The target is the ribosome maturation factor RimM from Alphaproteobacteria, and the binder is a 72-residue minibinder. Every structure and outcome below was computed, not measured, so experiments could show different effects on binding.

Target sequence: MISKKDDLILVGAISGAKGLKGEVLIKYFAQNPSVFKNYSYIFIGPLRAKYSIDRCTSQKENISVTFNEINDRTEAEKLKGQEIFIEKTQLKDLNEDEWYHQDLIGLKVETLEGKKLGIIKAIYNFGAGDILEIKLTNNKIEMIPFNKDFVLDIILNDKVIISDMDF

Starting binder sequence: MSEYERRFLRKREELKKALAEKGVTDYDEGTFDQFVNVFLEIEEKFGSEYTEEEYKEVMAKAFKLMLAYLNR

Predicted structure:
Amino acid sequence: MISKKDDLILVGAISGAKGLKGEVLIKYFAQNPSVFKNYSYIFIGPLRAKYSIDRCTSQKENISVTFNEINDRTEAEKLKGQEIFIEKTQLKDLNEDEWYHQDLIGLKVETLEGKKLGIIKAIYNFGAGDILEIKLTNNKIEMIPFNKDFVLDIILNDKVIISDMDF
Amino acid sequence: MSEYERRFLRKREELKKALAEKGVTDYDEGTFDQFVNVFLEIEEKFGSEYTEEEYKEVMAKAFKLMLAYLNR
Repeated sequence: MISKKDDLILVGAISGAKGLKGEVLIKYFAQNPSVFKNYSYIFIGPLRAKYSIDRCTSQKENISVTFNEINDRTEAEKLKGQEIFIEKTQLKDLNEDEWYHQDLIGLKVETLEGKKLGIIKAIYNFGAGDILEIKLTNNKIEMIPFNKDFVLDIILNDKVIISDMDF
Repeated sequence: MSEYERRFLRKREELKKALAEKGVTDYDEGTFDQFVNVFLEIEEKFGSEYTEEEYKEVMAKAFKLMLAYLNR
């Protein structure tokens, strides 16, 4: 079996520590963060270190997690800013109007009026917010926030519709 | 210390200096640290996915966007 780092899927980031017992706050990089409750382990950071989830609490957009391997705030704080990955086999089937961010790379970018602006080149997924990198038809590069103010609609396997902006 | 951690700390200091040059010294460090990761990911694409001009353009756009997030 061939198992490469590329078989791990970026799904979130550690945004900070909570309390004194090693709990961390998580930003989940998907439309429906409640899916995070289904993971029993995750991989964190550039070394993809494996951590076993002890407890996960989710309210609205806030996710907090404790790990079997971490039991104090000092260790939890060292994880701040690090990315969270899962194995491809841990992925859940999504509803038809849900998507993983990685599925958007390569899609066309258009305005509501159908003006072709470019294609999605990359997505940077971090706790502060997601960012789309777009290669415009004039070969320049633009970066926009990935949120409802800028991204109006997503048509899977086709295109992303964004608000009309001056580039 | 790993190579990634060394790169992260170096970039973090570089960006802190750049922010200070623009008068930005009070910001949420969690948000800032998340952006440091963005800059490292862009650096990894240099030479393989970006020309030098594309790299400079992406770095400038990323910095401008970071400023917008930090000034909230």

## Trial 1: Gln34Gly

Gln34 sat on the binder's second helix, where its side chain lay against the target's Phe126, Gly127 and Ala128. The replacement took that side chain away.

Predicted binding was improved, and the variant became the incumbent. Gly34 kept only a marginal contact with the target's Asn125 and Phe126, but the pose shifted and the binder's Thr31 and Tyr69 now both met Phe126. Probably the smaller residue left room for these neighbors to approach.

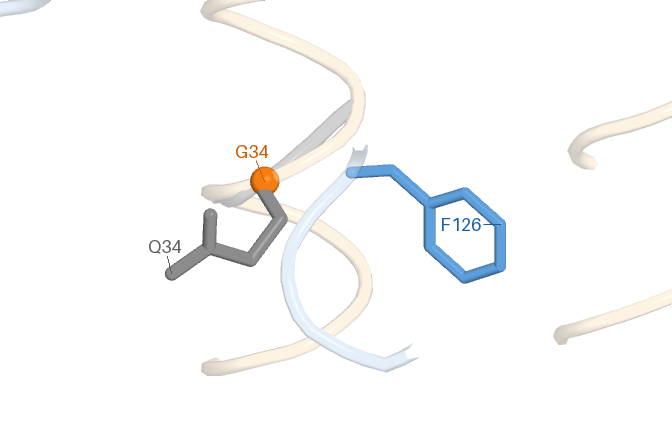
Gln34Gly, with the old side chain in gray, the new residue in orange and the target's Phe126 in blue; the old binder is laid onto the new pose. Only one of the repeated predictions is pictured each time, with dashes for its possible hydrogen bonds; some don't hold up in repeat predictions, and the text doesn't count them.

## Trial 2: Phe35Met + Val38Ala + Glu57Asp + Tyr69Ile

Three of these residues touched the target's Phe126: Phe35 (also on Ile131) and Val38 (also on Tyr124) from helix 2, and Tyr69 (also on Pro145) from helix 3. Glu57, on helix 3, lay against Lys140 and Ile141 and hydrogen-bonded to the backbone of Ile141.

The combination was predicted to impair binding, so the incumbent stayed. Met35, Ala38 and Ile69 each kept Phe126 but lost their second partner, and Asp57 lost its hydrogen bond. Less nonpolar contact may explain the result, though the four effects cannot be separated.

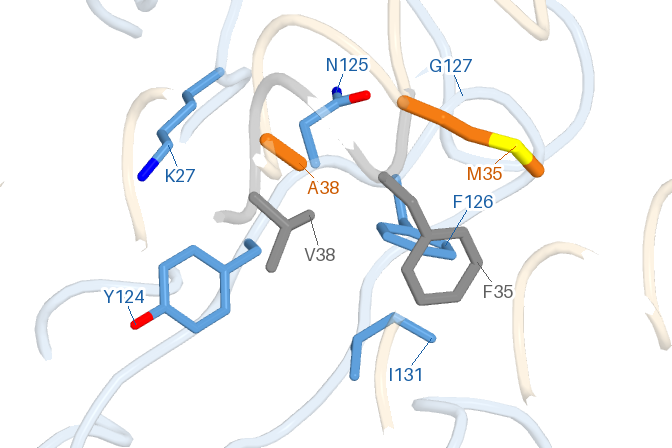
Phe35Met and Val38Ala, with the target's Tyr124, Phe126 and Ile131 among the residues drawn.

## Trial 3: Tyr4Arg + Tyr50Lys + Thr51Val + Glu57Arg

Tyr4, on helix 1, touched the target's Lys80. Tyr50, in the loop before helix 3, hydrogen-bonded to Tyr124 and Glu133, while neighboring Thr51 had no steady contact. Glu57 held its place by Lys140 and Ile141.

Predicted binding was much weaker, and the incumbent was kept. The model gave no reliable placement, so new contacts cannot be described. One plausible factor is charge: Arg4 and Arg57 would each put a positive side chain near a target lysine.

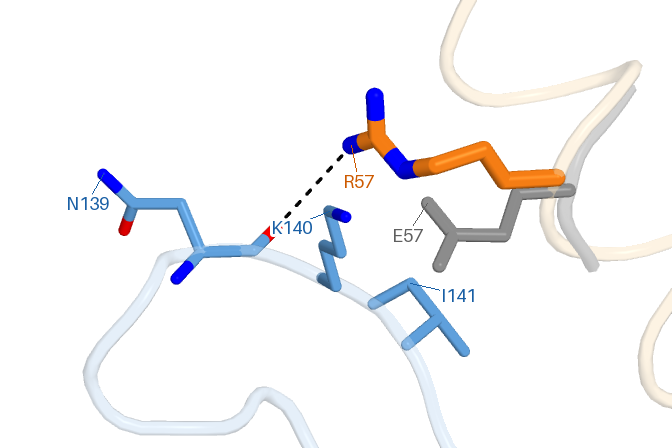
Glu57Arg, with the target's Asn139, Lys140 and Ile141.

## Trial 4: Phe35Ile + Glu41Met + Lys45Trp + Glu57Asn

Phe35 touched the target's Phe126 and Ile131. Glu41, also on helix 2, lay against Tyr124, and Lys45, in the loop that follows, hydrogen-bonded to the same tyrosine. Glu57 was again the residue bonded to the backbone of Ile141.

This variant's predicted binding was sharply reduced, leaving the incumbent in place. Its pose was too uncertain to interpret. Trp45 cannot offer the charged amine of lysine, and Asn57 lacks the negative charge of glutamate; either loss might matter, but neither was tested alone.

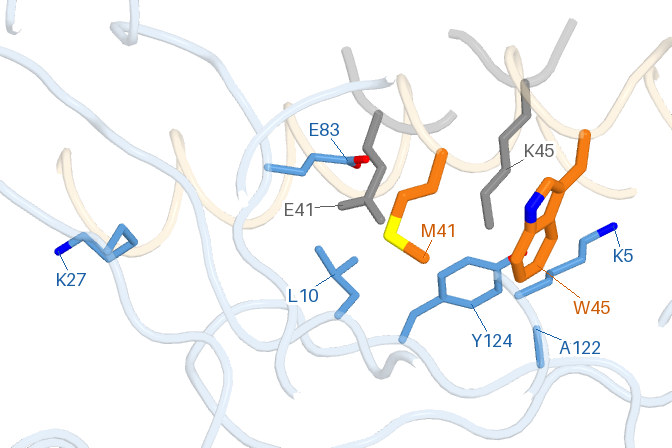
Glu41Met and Lys45Trp, with the target's Glu83, Ala122 and Tyr124 among the residues drawn.

## Trial 5: Gly34Glu

This single replacement put a long, charged side chain where the incumbent had glycine, which only grazed the target's Asn125 and Phe126.

Predicted binding was weaker, and Gly34 was retained. Glu34 did make contacts of its own, lying against Phe126 and Gly127 and hydrogen-bonding to the backbone of Gly127. In exchange, Thr31 lost Phe126 and Lys45 lost its hydrogen bond to Tyr124. The added bulk likely cost more at neighboring positions than it gained here.

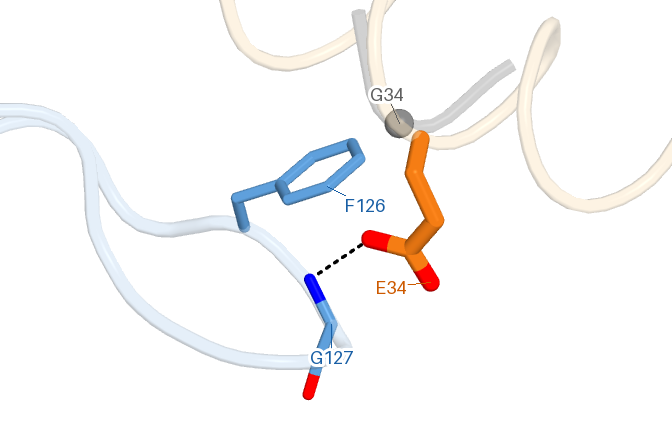
Gly34Glu, with the target's Phe126 and Gly127.

## Trial 6: Tyr4His + Phe35Val + Glu41Lys

Tyr4 touched the target's Lys80, Phe35 touched Phe126 and Ile131, and Glu41 lay against Tyr124.

The three together were predicted to impair binding, and the incumbent held. Lys41 formed a salt bridge with the target's Glu83, a sensible pairing of opposite charges, yet His4 had no steady contact and Val35 reached only Phe126. The pose also shifted, costing contacts made by Thr31, Val58 and Ala62. Val35's smaller side chain may have contributed, but the new salt bridge evidently did not make up the difference.

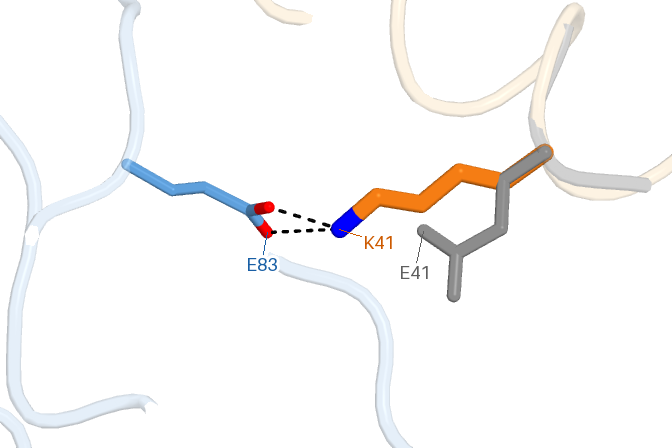
Glu41Lys, with the target's Glu83; the old binder is laid onto the new pose.

## Trial 7: Ala62Leu

Ala62, on helix 3, made a small nonpolar contact with the target's Met143. Leucine extended that side chain.

Predicted binding was essentially unchanged, so the incumbent was not replaced. Leu62 still met Met143, and the binder's Val58 gained Met143 while losing Glu133. The larger side chain seems to be tolerated here, with gains and losses roughly in balance.

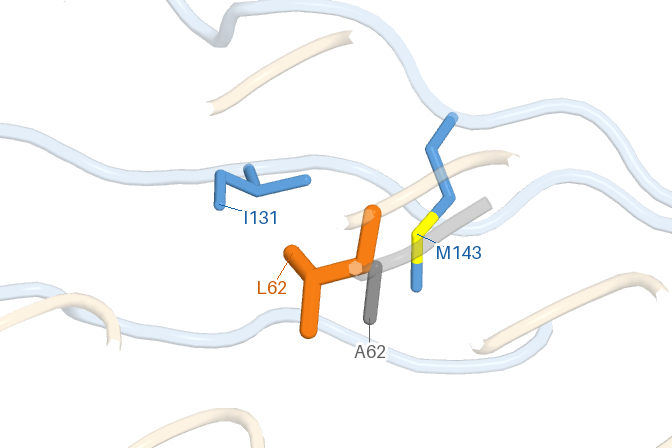
Ala62Leu, with the target's Ile131 and Met143.

## Trial 8: Glu5Lys + Val58Trp + Ala62Val

Glu5, on helix 1, sat near the target's Glu77, an unfavorable pairing of like charges. Val58, on helix 3, touched Glu133 and Ile141, and Ala62 touched Met143.

Predicted binding fell steeply, and the incumbent remained. No dependable pose emerged. Lys5 should have eased the charge clash, so the trouble more likely lies on helix 3, where tryptophan is far bulkier than valine, although this was not isolated.

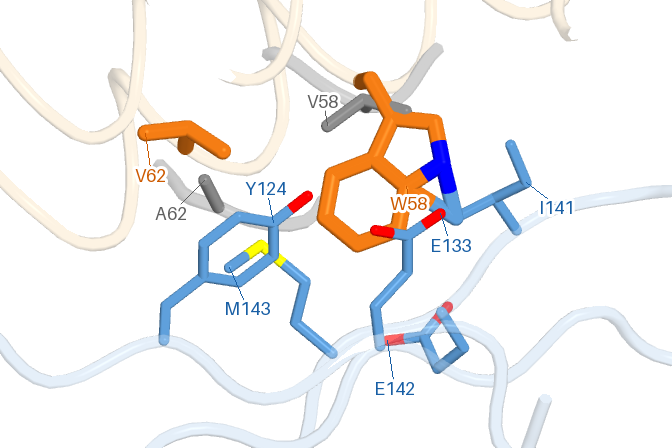
Val58Trp and Ala62Val, with the target's Glu133, Ile141 and Met143 among the residues drawn.

## Trial 9: Glu54Trp + Glu57Val + Lys61Trp

All three residues lined helix 3. Glu54 formed a salt bridge with the target's Lys135, Glu57 hydrogen-bonded to the backbone of Ile141, and Lys61 paired with Glu142 while also touching Met143.

The variant was predicted to bind far less strongly, and the incumbent stayed. Its placement could not be trusted. Removing three charged side chains, two of them in salt bridges, is a likely reason.

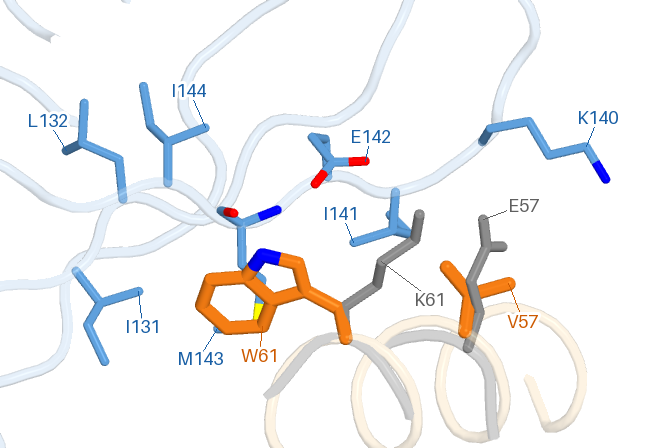
Glu57Val and Lys61Trp, with the target's Lys140, Ile141, Glu142 and Met143 among the residues drawn; the variant is laid onto the earlier design's pose.

## Trial 10: Ser2Ala + Gly34Arg + Lys45Glu + Glu57Lys

Ser2, near the binder's start, had no steady contact. Gly34 only grazed the target, Lys45 hydrogen-bonded to Tyr124, and Glu57 sat by Lys140 and Ile141.

Predicted binding was greatly reduced, so nothing was carried forward. Again there was no reliable pose to examine. Arg34 restored bulk where glycine had been, and Lys57 would face the target's Lys140 with like charge; both are plausible contributors.

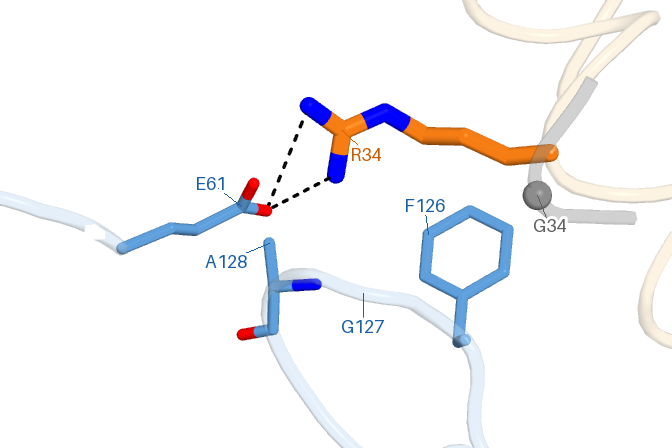
Gly34Arg, with the target's Phe126, Gly127 and Ala128 among the residues drawn.

## Trial 11: Glu5Asn + Glu57Asp + Ala62Leu + Leu65Phe

Glu5 still sat near the target's Glu77, Glu57 by Lys140 and Ile141, and Ala62 on Met143. Leu65, farther along helix 3, touched Ile131, Met143 and Pro145.

Predicted binding was stronger, and this variant became the incumbent with all four replacements. Phe65 kept Leu65's contacts and added Phe126 and Ile144. Asp57 retained the hydrogen bond to Ile141's backbone, Leu62 stayed on Met143, and Lys61 gained a hydrogen bond to Ile141's backbone. The broader aromatic surface of Phe65 may have helped, but the credit cannot be assigned to one change.

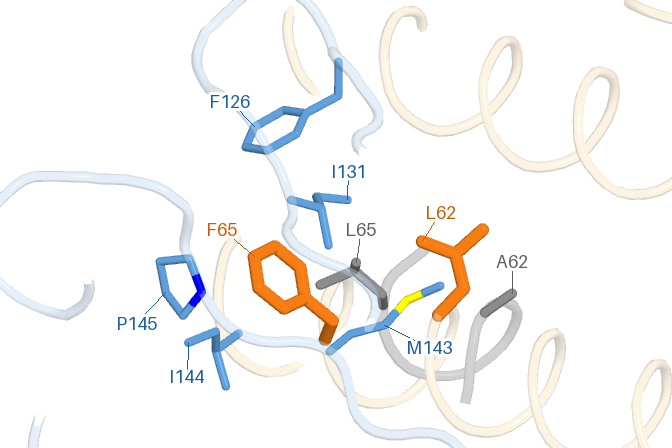
Ala62Leu and Leu65Phe, with the target's Phe126, Ile131, Met143, Ile144 and Pro145.

## Trial 12: Tyr69Gly

Tyr69, near the end of helix 3, lay against the target's Phe126. Glycine removed its whole side chain.

The variant's predicted binding was reduced, and Tyr69 stayed. Gly69 had no steady contact with the target. As this was the only replacement, the lost aromatic contact is a reasonable explanation.

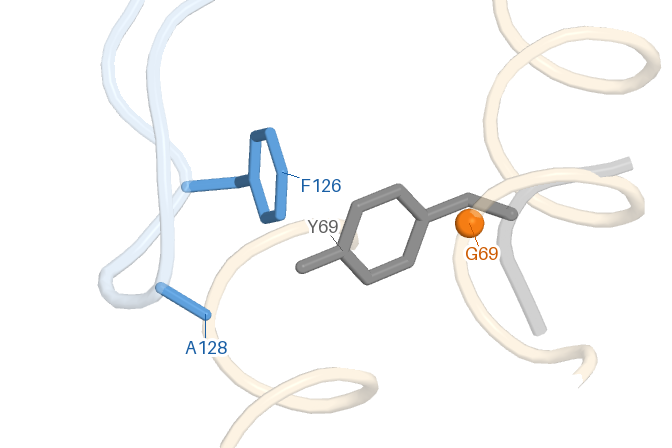
Tyr69Gly, with the target's Phe126 and Ala128.

## Trial 13: Tyr4Met + Phe35Met + Leu62Ser + Phe65Leu

In the incumbent, Tyr4 had no steady contact and Phe35 touched only the target's Phe126. Leu62 met Met143, and Phe65 spanned Phe126, Ile131, Met143, Ile144 and Pro145.

Predicted binding was much weaker, and the incumbent survived. Met35 gained Ile131, but Ser62 scarcely reached Met143 and Leu65 lost Phe126 and Ile144. A smaller, more polar helix 3 surface fits the drop, though its size is hard to explain from contacts alone.

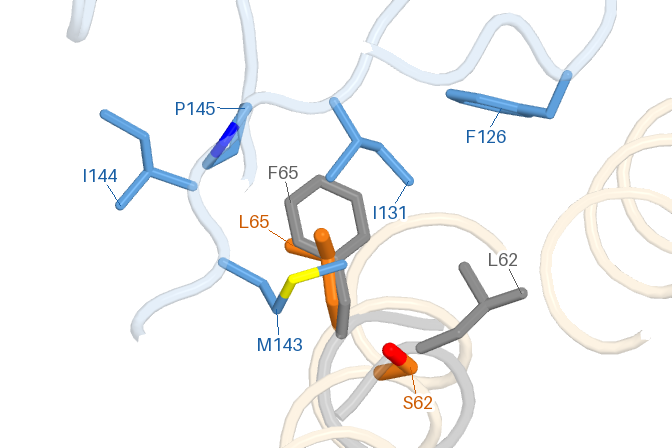
Leu62Ser and Phe65Leu, with the target's Phe126, Ile131, Met143, Ile144 and Pro145.

## Trial 14: Asp28Pro

Asp28 sat in the loop before helix 2, without steady contact with the target.

Predicted binding did not change appreciably, and the incumbent was kept. Pro28 made no steady contact either, which fits a position away from the interface.

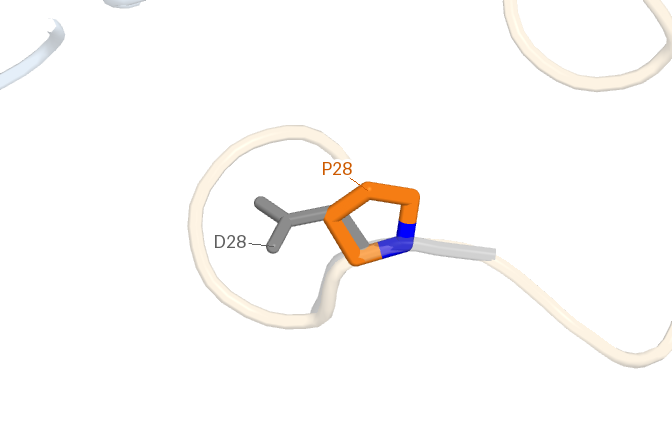
Asp28Pro, with no target residue close enough to be drawn; the old binder is laid onto the new pose.

## Trial 15: Lys61His + Leu62Phe + Phe65Ile

Lys61 paired with the target's Glu142 and hydrogen-bonded to Ile141's backbone. Leu62 touched Met143, and Phe65 made its broad nonpolar contact.

The trio was predicted to impair binding severely, so the incumbent stayed. No pose was secure enough to read. His61 is shorter than lysine and often uncharged, and Ile65 lacks an aromatic ring; either could have contributed.

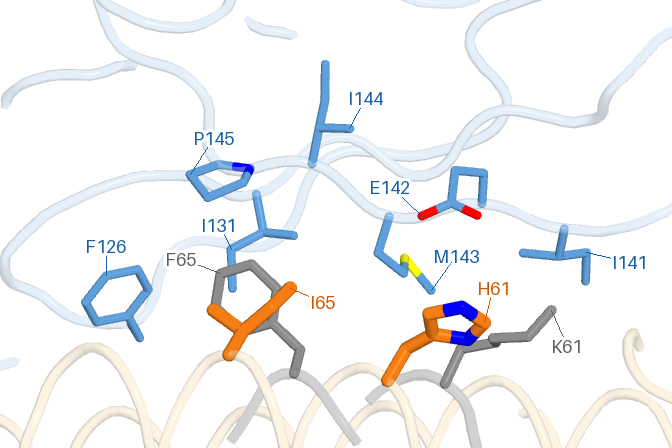
Lys61His and Phe65Ile, with the target's Phe126, Ile141, Glu142 and Met143 among the residues drawn.

## Trial 16: Phe32Leu + Phe46Pro + Ser48Thr

Phe32 was on helix 2, and Phe46 and Ser48 were in the loop after it. None had steady contact with the target.

Predicted binding was improved, and the variant became the incumbent. The new residues still made no steady contact, but the pose shifted: Lys45 now also lay against the target's Tyr124, and Glu49 formed a salt bridge with Lys121. The benefit may be indirect, through the loop, but the contacts do not show which replacement mattered.

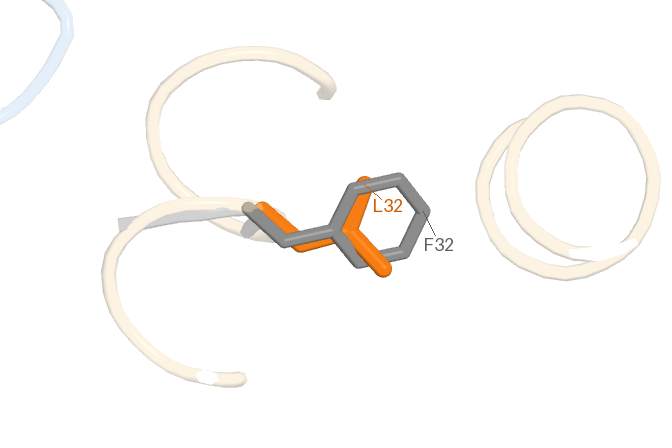
Phe32Leu, with no target residue close enough to be drawn; the old binder is laid onto the new pose.

## Trial 17: Val38Asp + Glu41Lys + Glu49Arg + Phe65Arg

Val38 touched the target's Tyr124 and Phe126, Glu41 touched Tyr124, Glu49 paired with Lys121, and Phe65 covered its nonpolar patch.

Predicted binding was drastically weaker, and the incumbent was retained. The model settled on no credible pose. Charges at 38 and 65 would suit nonpolar surroundings poorly, and Arg49 would face Lys121 with like charge.

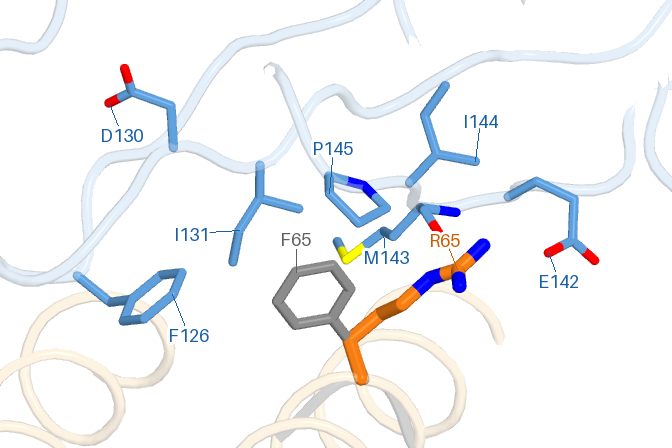
Phe65Arg, with the target's Phe126, Ile131, Met143 and Pro145 among the residues drawn; the variant is laid onto the earlier design's pose.

## The best design

The overall best was the variant from trial 16, with predicted binding far stronger than the starting design's.

Best binder sequence: MSEYNRRFLRKREELKKALAEKGVTDYDEGTLDGFVNVFLEIEEKPGTEYTEEEYKDVMAKLFKFMLAYLNR

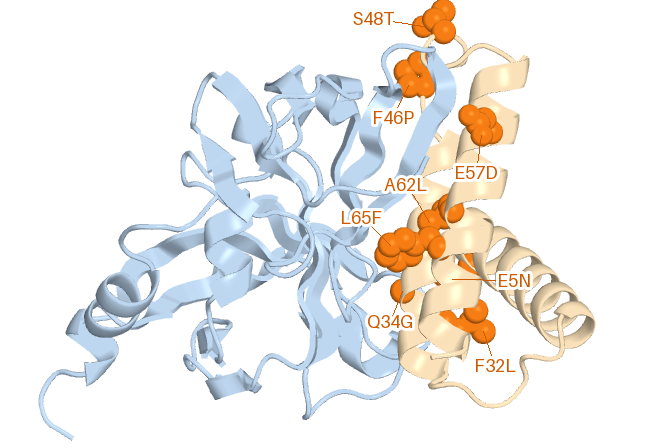
The whole final complex, with the target in pale blue, the binder in pale orange and the side chains that differ from the start as orange spheres.

## What this target wants from a binder

The predictions favor a nonpolar surface against the target's Phe126, Ile131, Met143 and Pro145. Position 65 suits phenylalanine, 62 accepts leucine, and 69 benefits from tyrosine. Phe35 and Val38 are best kept, though their replacements were tested only in groups.

Around this patch, charge should complement the target: acidic residues at 49 and 54 for Lys121 and Lys135, and lysine at 61 for Glu142. Position 57 appears to want a short acidic side chain that can reach Ile141's backbone; Asp57 appeared in both a weaker and a stronger combination, while every nonacidic choice came in a much weaker one. Lys45 and Tyr50 serve Tyr124 with hydrogen bonds.

Position 34 should stay small, since glycine beat both glutamine and glutamate in single replacements. The predictions advise against positive charge near the target's lysines, charge within the nonpolar patch, and stripping several helix 3 contacts at once. Residues away from the interface can still matter, as trial 16 suggests, but their effects are harder to foresee.